# Nanobody mutations against a bacterial dinitrogenase iron-molybdenum cofactor biosynthesis domain-containing protein

Target sequence: MKIAVAAVGKDPISEISPRSGRSKFYLIFDDRVNLLEVLSNPFSRGGGGAGFGVAKMLADKKVDIVIGNQKGEHFEEALQARGIEYYQMTGAAKDAVALILGTEKKKEA

Starting nanobody (VHH), numbered sequentially along the chain: QVQLQESGGGLVQPGGSLRLSCAASGTVFSGHAMGWYRQAPGKERELVASIFSNGRTSYAESVEGRFTISRDNVKNTLYLQMNSLKPEDTAMYYCRDFRTMSWGQGTQVTVSS

Structure prediction before any mutation:
Amino acid sequence: MKIAVAAVGKDPISEISPRSGRSKFYLIFDDRVNLLEVLSNPFSRGGGGAGFGVAKMLADKKVDIVIGNQKGEHFEEALQARGIEYYQMTGAAKDAVALILGTEKKKEA
Amino acid sequence: QVQLQESGGGLVQPGGSLRLSCAASGTVFSGHAMGWYRQAPGKERELVASIFSNGRTSYAESVEGRFTISRDNVKNTLYLQMNSLKPEDTAMYYCRDFRTMSWGQGTQVTVSS
């Protein structure tokens, strides 16, 4: 299972981008929260249709889930057409992946 | 609130089979990703199988070809068919709903001669 995060930077602790289809980077994690790959977004500064190009790029990387900060109706639709699920979350990229996977570190009270 | 309840665990000999079930309540099951995890004593919980909204499945290398994830959207039930079981498959098995981030309470699988 591969999870991609639309991120403002290349670091696993980078914030999830407020512009999910136009983020500068996509961080691809495995199911153990290891960073497998960092993709630069060639569509981040383009006109309309960036979400379609990103969806194709992530599908070619065999991404199963995309995490973003903003629900973009066209971007989410483009992902779903390729069998990729979209989850809307905020915070650091690595933390969001861990939360979805249920592998986050718990502190006992 | 989503509630998940696993069942079907037990004691089985090496090479045997078990079918785990996960019944969901409090939500509509279809349309989002679900998975099976396991946790052996002293080890971290690990994802062994996933099923996505489009029916695509994914498996850990250690179980591929032996385990099959499936679901019944009418019964709101997730399944794990486990064949050719090995002692290293001994663990507590948990169902997870990735969208709601919910866990079940687990069902024990013990593979021992």

Every effect described here comes from computationally predicted structures and their interfaces, and none has been measured.

## Step 1: R99→K

With R99→K in the binder's CDR3, the modelled interaction gets stronger. The arginine only grazes target Y87, whereas the lysine packs against it, and binder S53 gains a hydrogen bond to target E85. Both side chains are positive, so the difference may lie in fit, with the slimmer lysine settling more easily along the ring. This design becomes the running best.

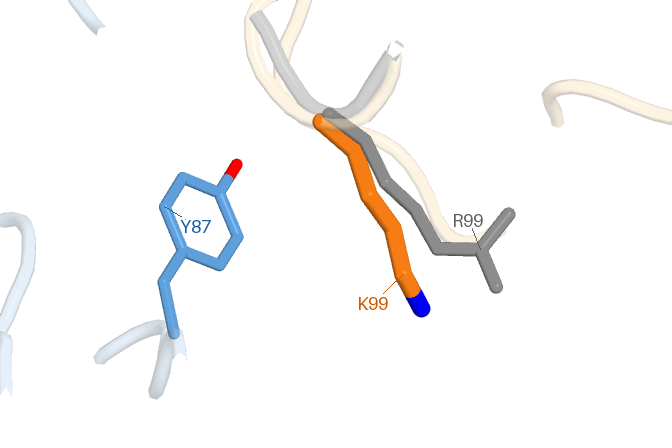
R99→K beside target Y87, with the old side chain in gray, the new one in orange and the target in blue. Only one of the repeated predictions is pictured each time, with dashes for its possible hydrogen bonds; the text goes by what most predictions agree on, which may be fewer bonds.

## Step 2: M34→R/K99→E

The pair M34→R/K99→E makes the modelled interaction much weaker. Before the change, binder M34 in CDR1 has no stable contact with the target and K99 lies against target Y87. Afterwards, the nanobody cannot be placed with confidence.

Position 34 usually points into a nanobody's core, where a charge is poorly tolerated, and glutamate reverses the charge at 99. Either could be responsible, and neither mutation is kept.

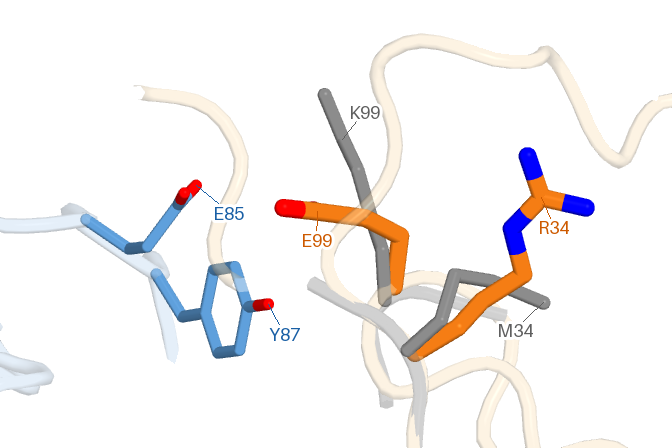
M34→R/K99→E laid onto the earlier design's pose, with target E85 and Y87.

## Step 3: F98→T

F98→T in CDR3 sharply weakens the modelled interaction. The binder's phenylalanine packs against target M1, I100 and L101, a hydrophobic patch that suits a large ring. Threonine merely brushes Y87 and I100, and is probably too small and polar to cover that surface. F98 stays.

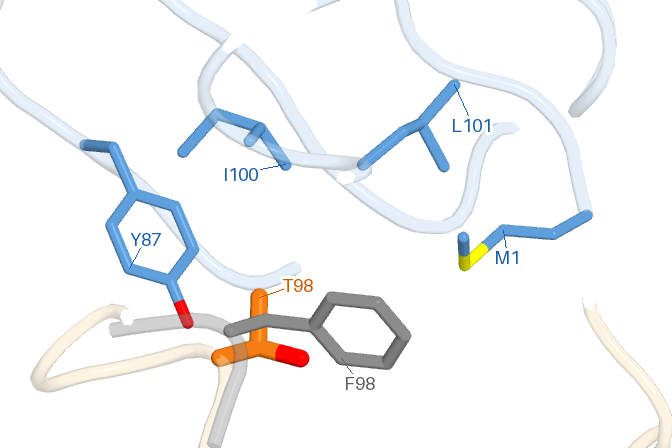
F98→T with target M1, Y87, I100 and L101.

## Step 4: R96→T

The modelled interaction is far weaker after R96→T, also in CDR3. The binder's arginine donates hydrogen bonds to the backbone of target L99 and I100, near the end of a helix, where exposed carbonyls tend to welcome a positive group. Threonine makes no lasting contact and seems too short to reach them.

Binder L47 also loses its packing with target D31, as does binder F98 with target L101. A new hydrogen bond from binder R45 to the backbone of target G102 does not make up the difference, and R96 is retained.

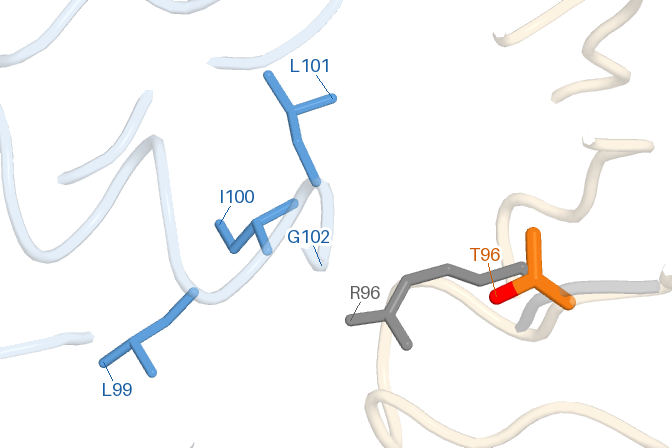
R96→T with target L99, I100, L101 and G102.

## Step 5: F52→Q/F98→L

Together, F52→Q/F98→L leave the modelled interaction much weaker. Binder F52 in CDR2 covers target M1, D64 and I65, while its replacement packs against E85. At binder position 98, leucine gives up M1, I100 and L101 to pack against target Y87 and form a backbone hydrogen bond with it.

The pose shifts, and binder Y37 moves its hydrogen bond from the backbone of target L101 to that of I100. Binder L47 and K99 lose their packing as well. Removing both rings from around target M1 plausibly lets the nanobody slide, though the blame cannot be divided between the mutations. The running best is unchanged.

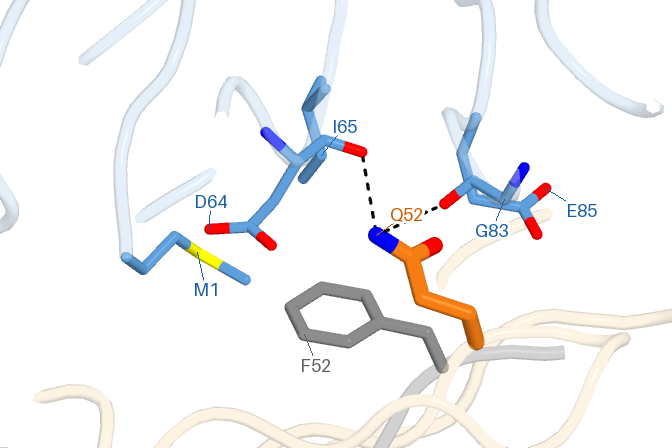
F52→Q with target M1, D64, I65, G83 and E85.

## Step 6: S58→R

S58→R in CDR2 strengthens the modelled interaction. The binder's serine hardly reaches target M1, but arginine packs against target D64 and forms a salt bridge with it. A long, positive side chain appears well matched to this acidic loop residue, which already pairs with binder R56. The running best now carries K99 and R58.

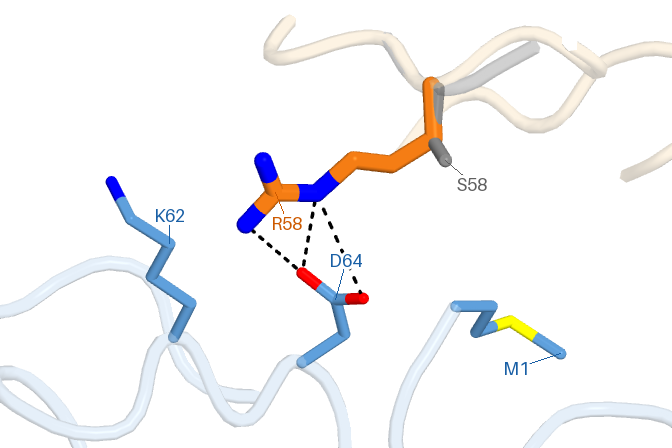
S58→R with target M1, K62 and D64.

## Step 7: V28→T

After V28→T in CDR1, the modelled interaction is essentially unchanged. Neither side chain holds a contact with the target, and the two are similar in size and shape, so the added hydroxyl probably has little to act on. The binder keeps V28.

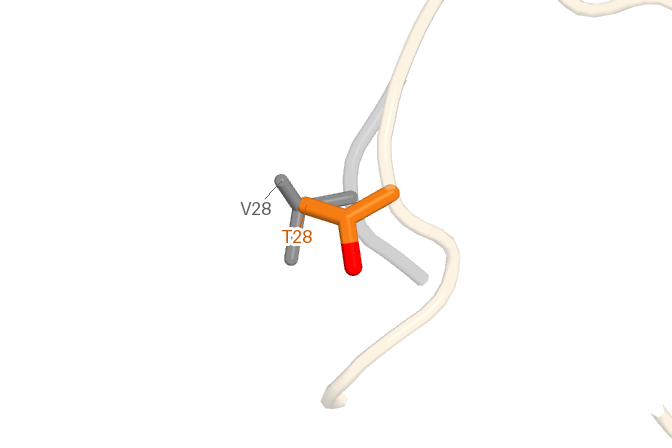
V28→T, with no target residue near enough to draw.

## Step 8: R58→L

R58→L weakens the modelled interaction considerably. The binder's leucine still packs against target D64 and also touches M1, but it cannot form the salt bridge. Since arginine does better than both serine and leucine, its charge likely matters more than bulk alone.

Elsewhere, binder Y37 switches its hydrogen bond from the backbone of target L101 to I100, binder L47 leaves target D31, and binder F98 leaves target M1. These changes may add to the loss. R58 remains.

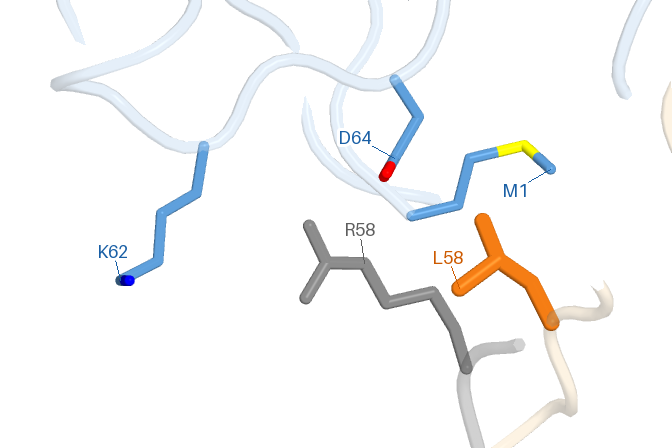
R58→L with target M1, K62 and D64.

## Step 9: R96→V

A much weaker modelled interaction follows R96→V. The binder loses its hydrogen bonds to the backbone of target L99 and I100, and valine finds no steady contact in their place. Short side chains have now fared poorly here both with and without a hydroxyl, which suggests that the site calls for a long hydrogen-bond donor. The mutation is dropped.

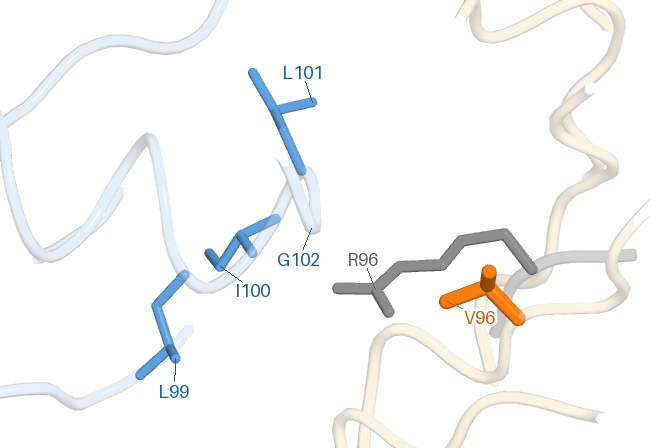
R96→V with target L99, I100, L101 and G102.

## Step 10: G31→T

G31→T in CDR1 makes no real difference to the modelled interaction. Glycine and threonine alike only skim target E85, so the added side chain seems to be tolerated without contributing. The running best stays as it is.

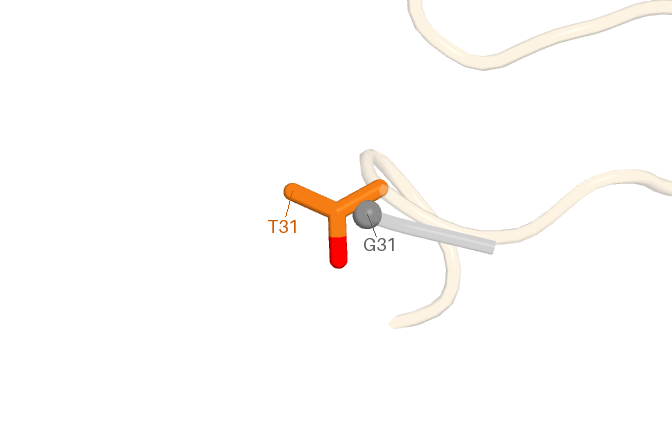
G31→T, with no target residue within drawing range.

## Step 11: F29→V/G31→T

With F29→V/G31→T, both in CDR1, the modelled interaction grows stronger. Binder position 29 has no steady target contact before or after, and position 31 loses its faint touch on target E85. Nearby, binder A33 gains a backbone hydrogen bond to E85, a contact also seen in the starting design.

The mutated residues' own contacts do not explain the gain, which may come from a change in how the loop sits. Because G31→T alone is neutral, F29→V appears to be needed, but whether it would suffice is untested. Both join K99 and R58 in the running best.

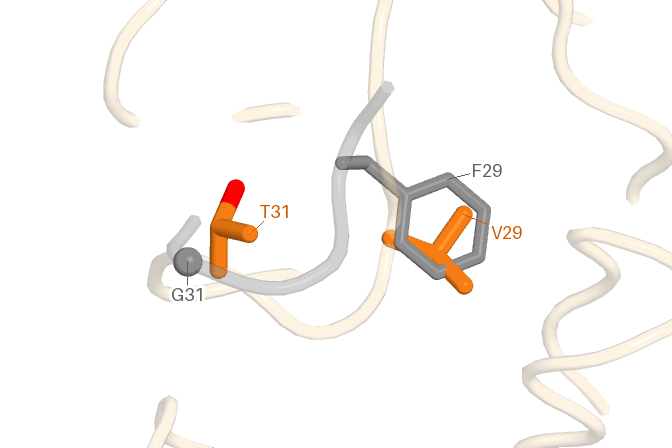
F29→V/G31→T, with no target residue close enough to appear.

## Step 12: H32→N/R96→K

The modelled interaction becomes much weaker with H32→N/R96→K. Binder H32 in CDR1 lightly touches target E85 and Y87, while asparagine has no stable contact, and the backbone hydrogen bond from binder A33 to E85 disappears.

Lysine at binder position 96 keeps the hydrogen bond to the backbone of target I100 and packs against L101, but loses L99. Its amine may be less able than arginine's broad guanidinium group to span neighbouring carbonyls. Either mutation could account for the drop, and neither is carried forward.

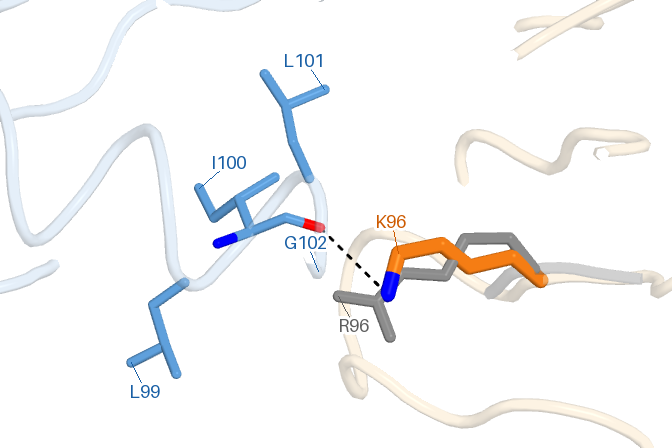
R96→K with target L99, I100, L101 and G102.

## Step 13: F98→V

F98→V greatly weakens the modelled interaction. The binder's valine packs against target Y87 and I100 but misses M1 and L101. Binder Y37 picks up packing with target L101, while binder L47 loses target D31. Valine is a nonpolar counterpart of threonine and also does poorly, so hydrophobicity without the ring's reach appears insufficient. F98 is kept.

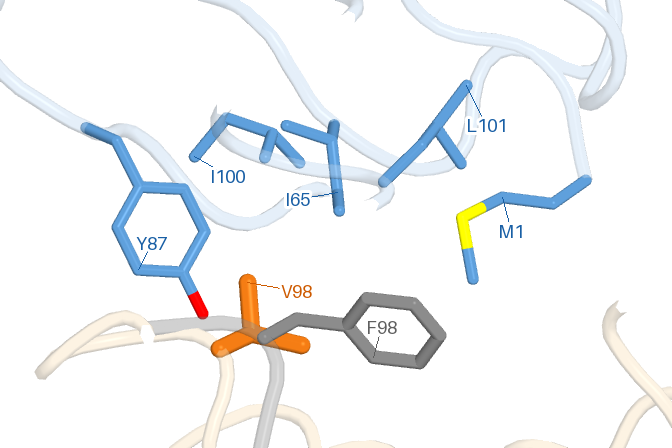
F98→V with target M1, I65, Y87, I100 and L101.

## Step 14: K99→N

K99→N gives a weaker modelled interaction. The binder's asparagine still packs against target Y87 and even adds a hydrogen bond to it. Binder N54 and R96 gain packing with target G83 and L101, respectively.

However, binder A33 trades its backbone hydrogen bond to target E85 for simple packing. That loss, or the removal of lysine's charge, may outweigh the new contacts. K99 stays in the running best.

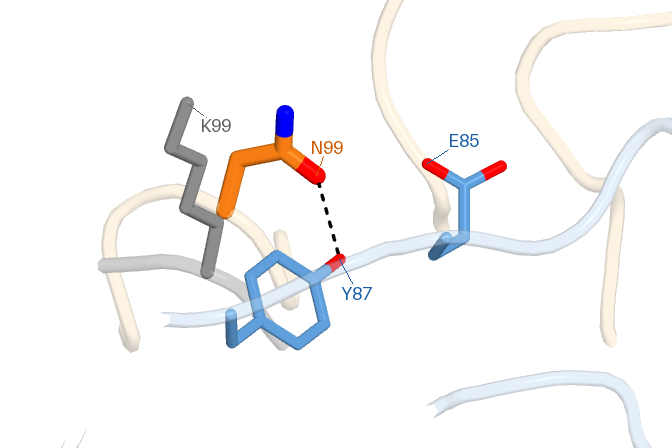
K99→N with target E85 and Y87.

## Step 15: R56→T/R96→Q

Under R56→T/R96→Q, the modelled interaction is far weaker. In the running best, binder R56 in CDR2 forms a salt bridge with target D64 and a hydrogen bond to the backbone of G83, while binder R96 holds the backbone of target L99 and I100.

The variant has no reliable predicted pose, so its contacts cannot be read. Shorter, neutral side chains probably loosen both polar anchors, but their separate costs are unknown. Both arginines are retained.

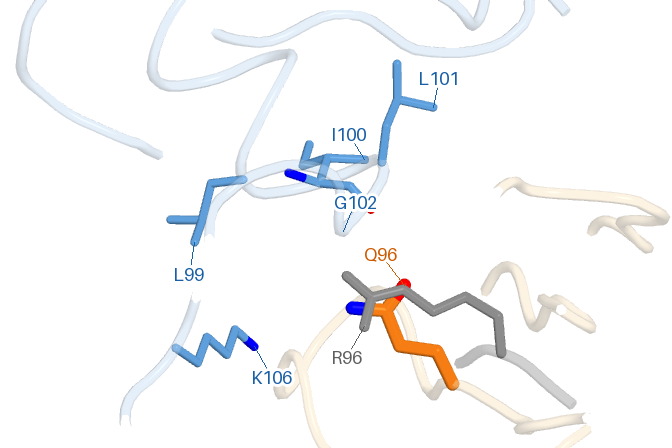
R96→Q with target L99, I100, L101, G102 and K106.

## Step 16: H32→T

The modelled interaction weakens with H32→T. Like the histidine, the threonine makes only glancing contact with target E85 and Y87. Binder F98 gains packing with Y87, and binder A33 packs against E85 but loses its backbone hydrogen bond there.

That bond also vanishes in the variant containing H32→N, so histidine may help hold CDR1 in position despite touching the target so little. The binder keeps H32.

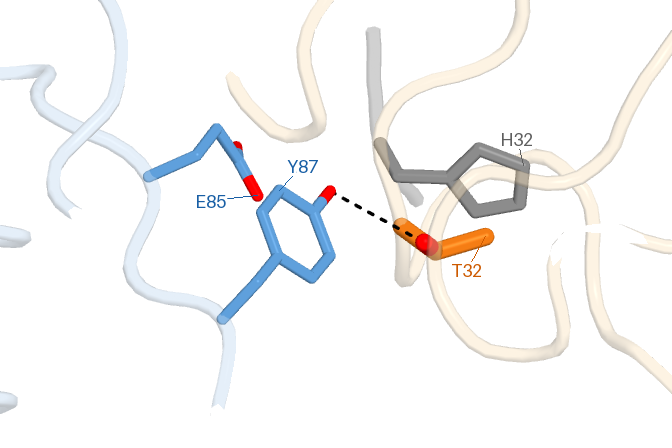
H32→T with target E85 and Y87.

## Step 17: F98→M

F98→M makes the modelled interaction weaker, though less so than threonine or valine does. The binder's methionine preserves packing with target M1 and I100 but loses L101, which binder R96 now touches. A long, flexible hydrophobic chain seems to replace only part of the ring's coverage, so F98 remains.

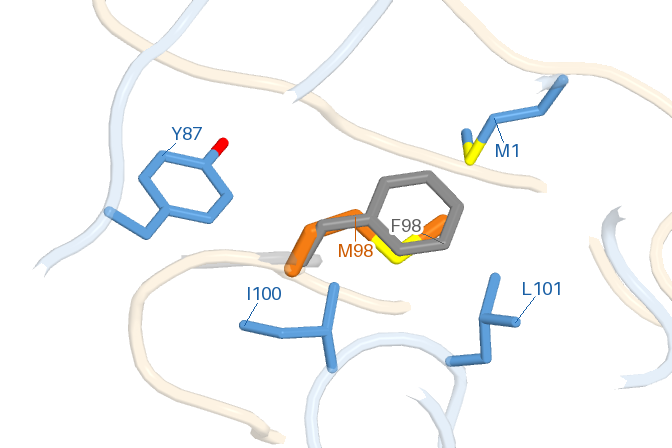
F98→M with target M1, Y87, I100 and L101.

## The resulting design

The best design overall is the one from step 11, carrying F29→V/G31→T/S58→R/R99→K. Its modelled interaction is much stronger than that of the starting nanobody, and its interface is predicted with confidence.

Final sequence: QVQLQESGGGLVQPGGSLRLSCAASGTVVSTHAMGWYRQAPGKERELVASIFSNGRTRYAESVEGRFTISRDNVKNTLYLQMNSLKPEDTAMYYCRDFKTMSWGQGTQVTVSS

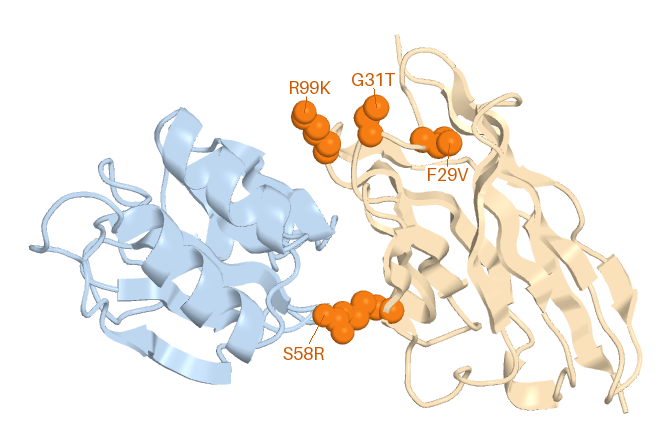
The whole final complex, with the target in pale blue, the binder in pale orange and side chains that differ from the start as orange spheres.

## What this target wants from a binder

The predictions favor a large aromatic side chain over target M1, I100 and L101, supplied by binder F98. Binder F52 covers the adjoining M1, D64, I65 and E85, although it is never mutated alone. Further packing comes from binder L47 on target M1 and D31, binder M101 on target M89 and L99, and binder W103 on target G102.

Around this patch, the models favor long, positive side chains. Binder R96 reaches the backbone of target L99 and I100, beside the hydrogen bond from binder Y37 to the backbone of target L101. Binder R56 and R58 pair with target D64, and lysine suits binder position 99, against target Y87.

The target strand bearing E85 and Y87 takes hydrogen bonds from binder A33 at both residues and from binder S53 at E85. The predictions favor keeping binder H32 and the V29/T31 pair, which may support that arrangement indirectly.

The changes to avoid, going by the models, are shrinking binder F98, putting short, neutral residues in place of R96 or R58, and disturbing the hydrogen bond from binder A33 to target E85.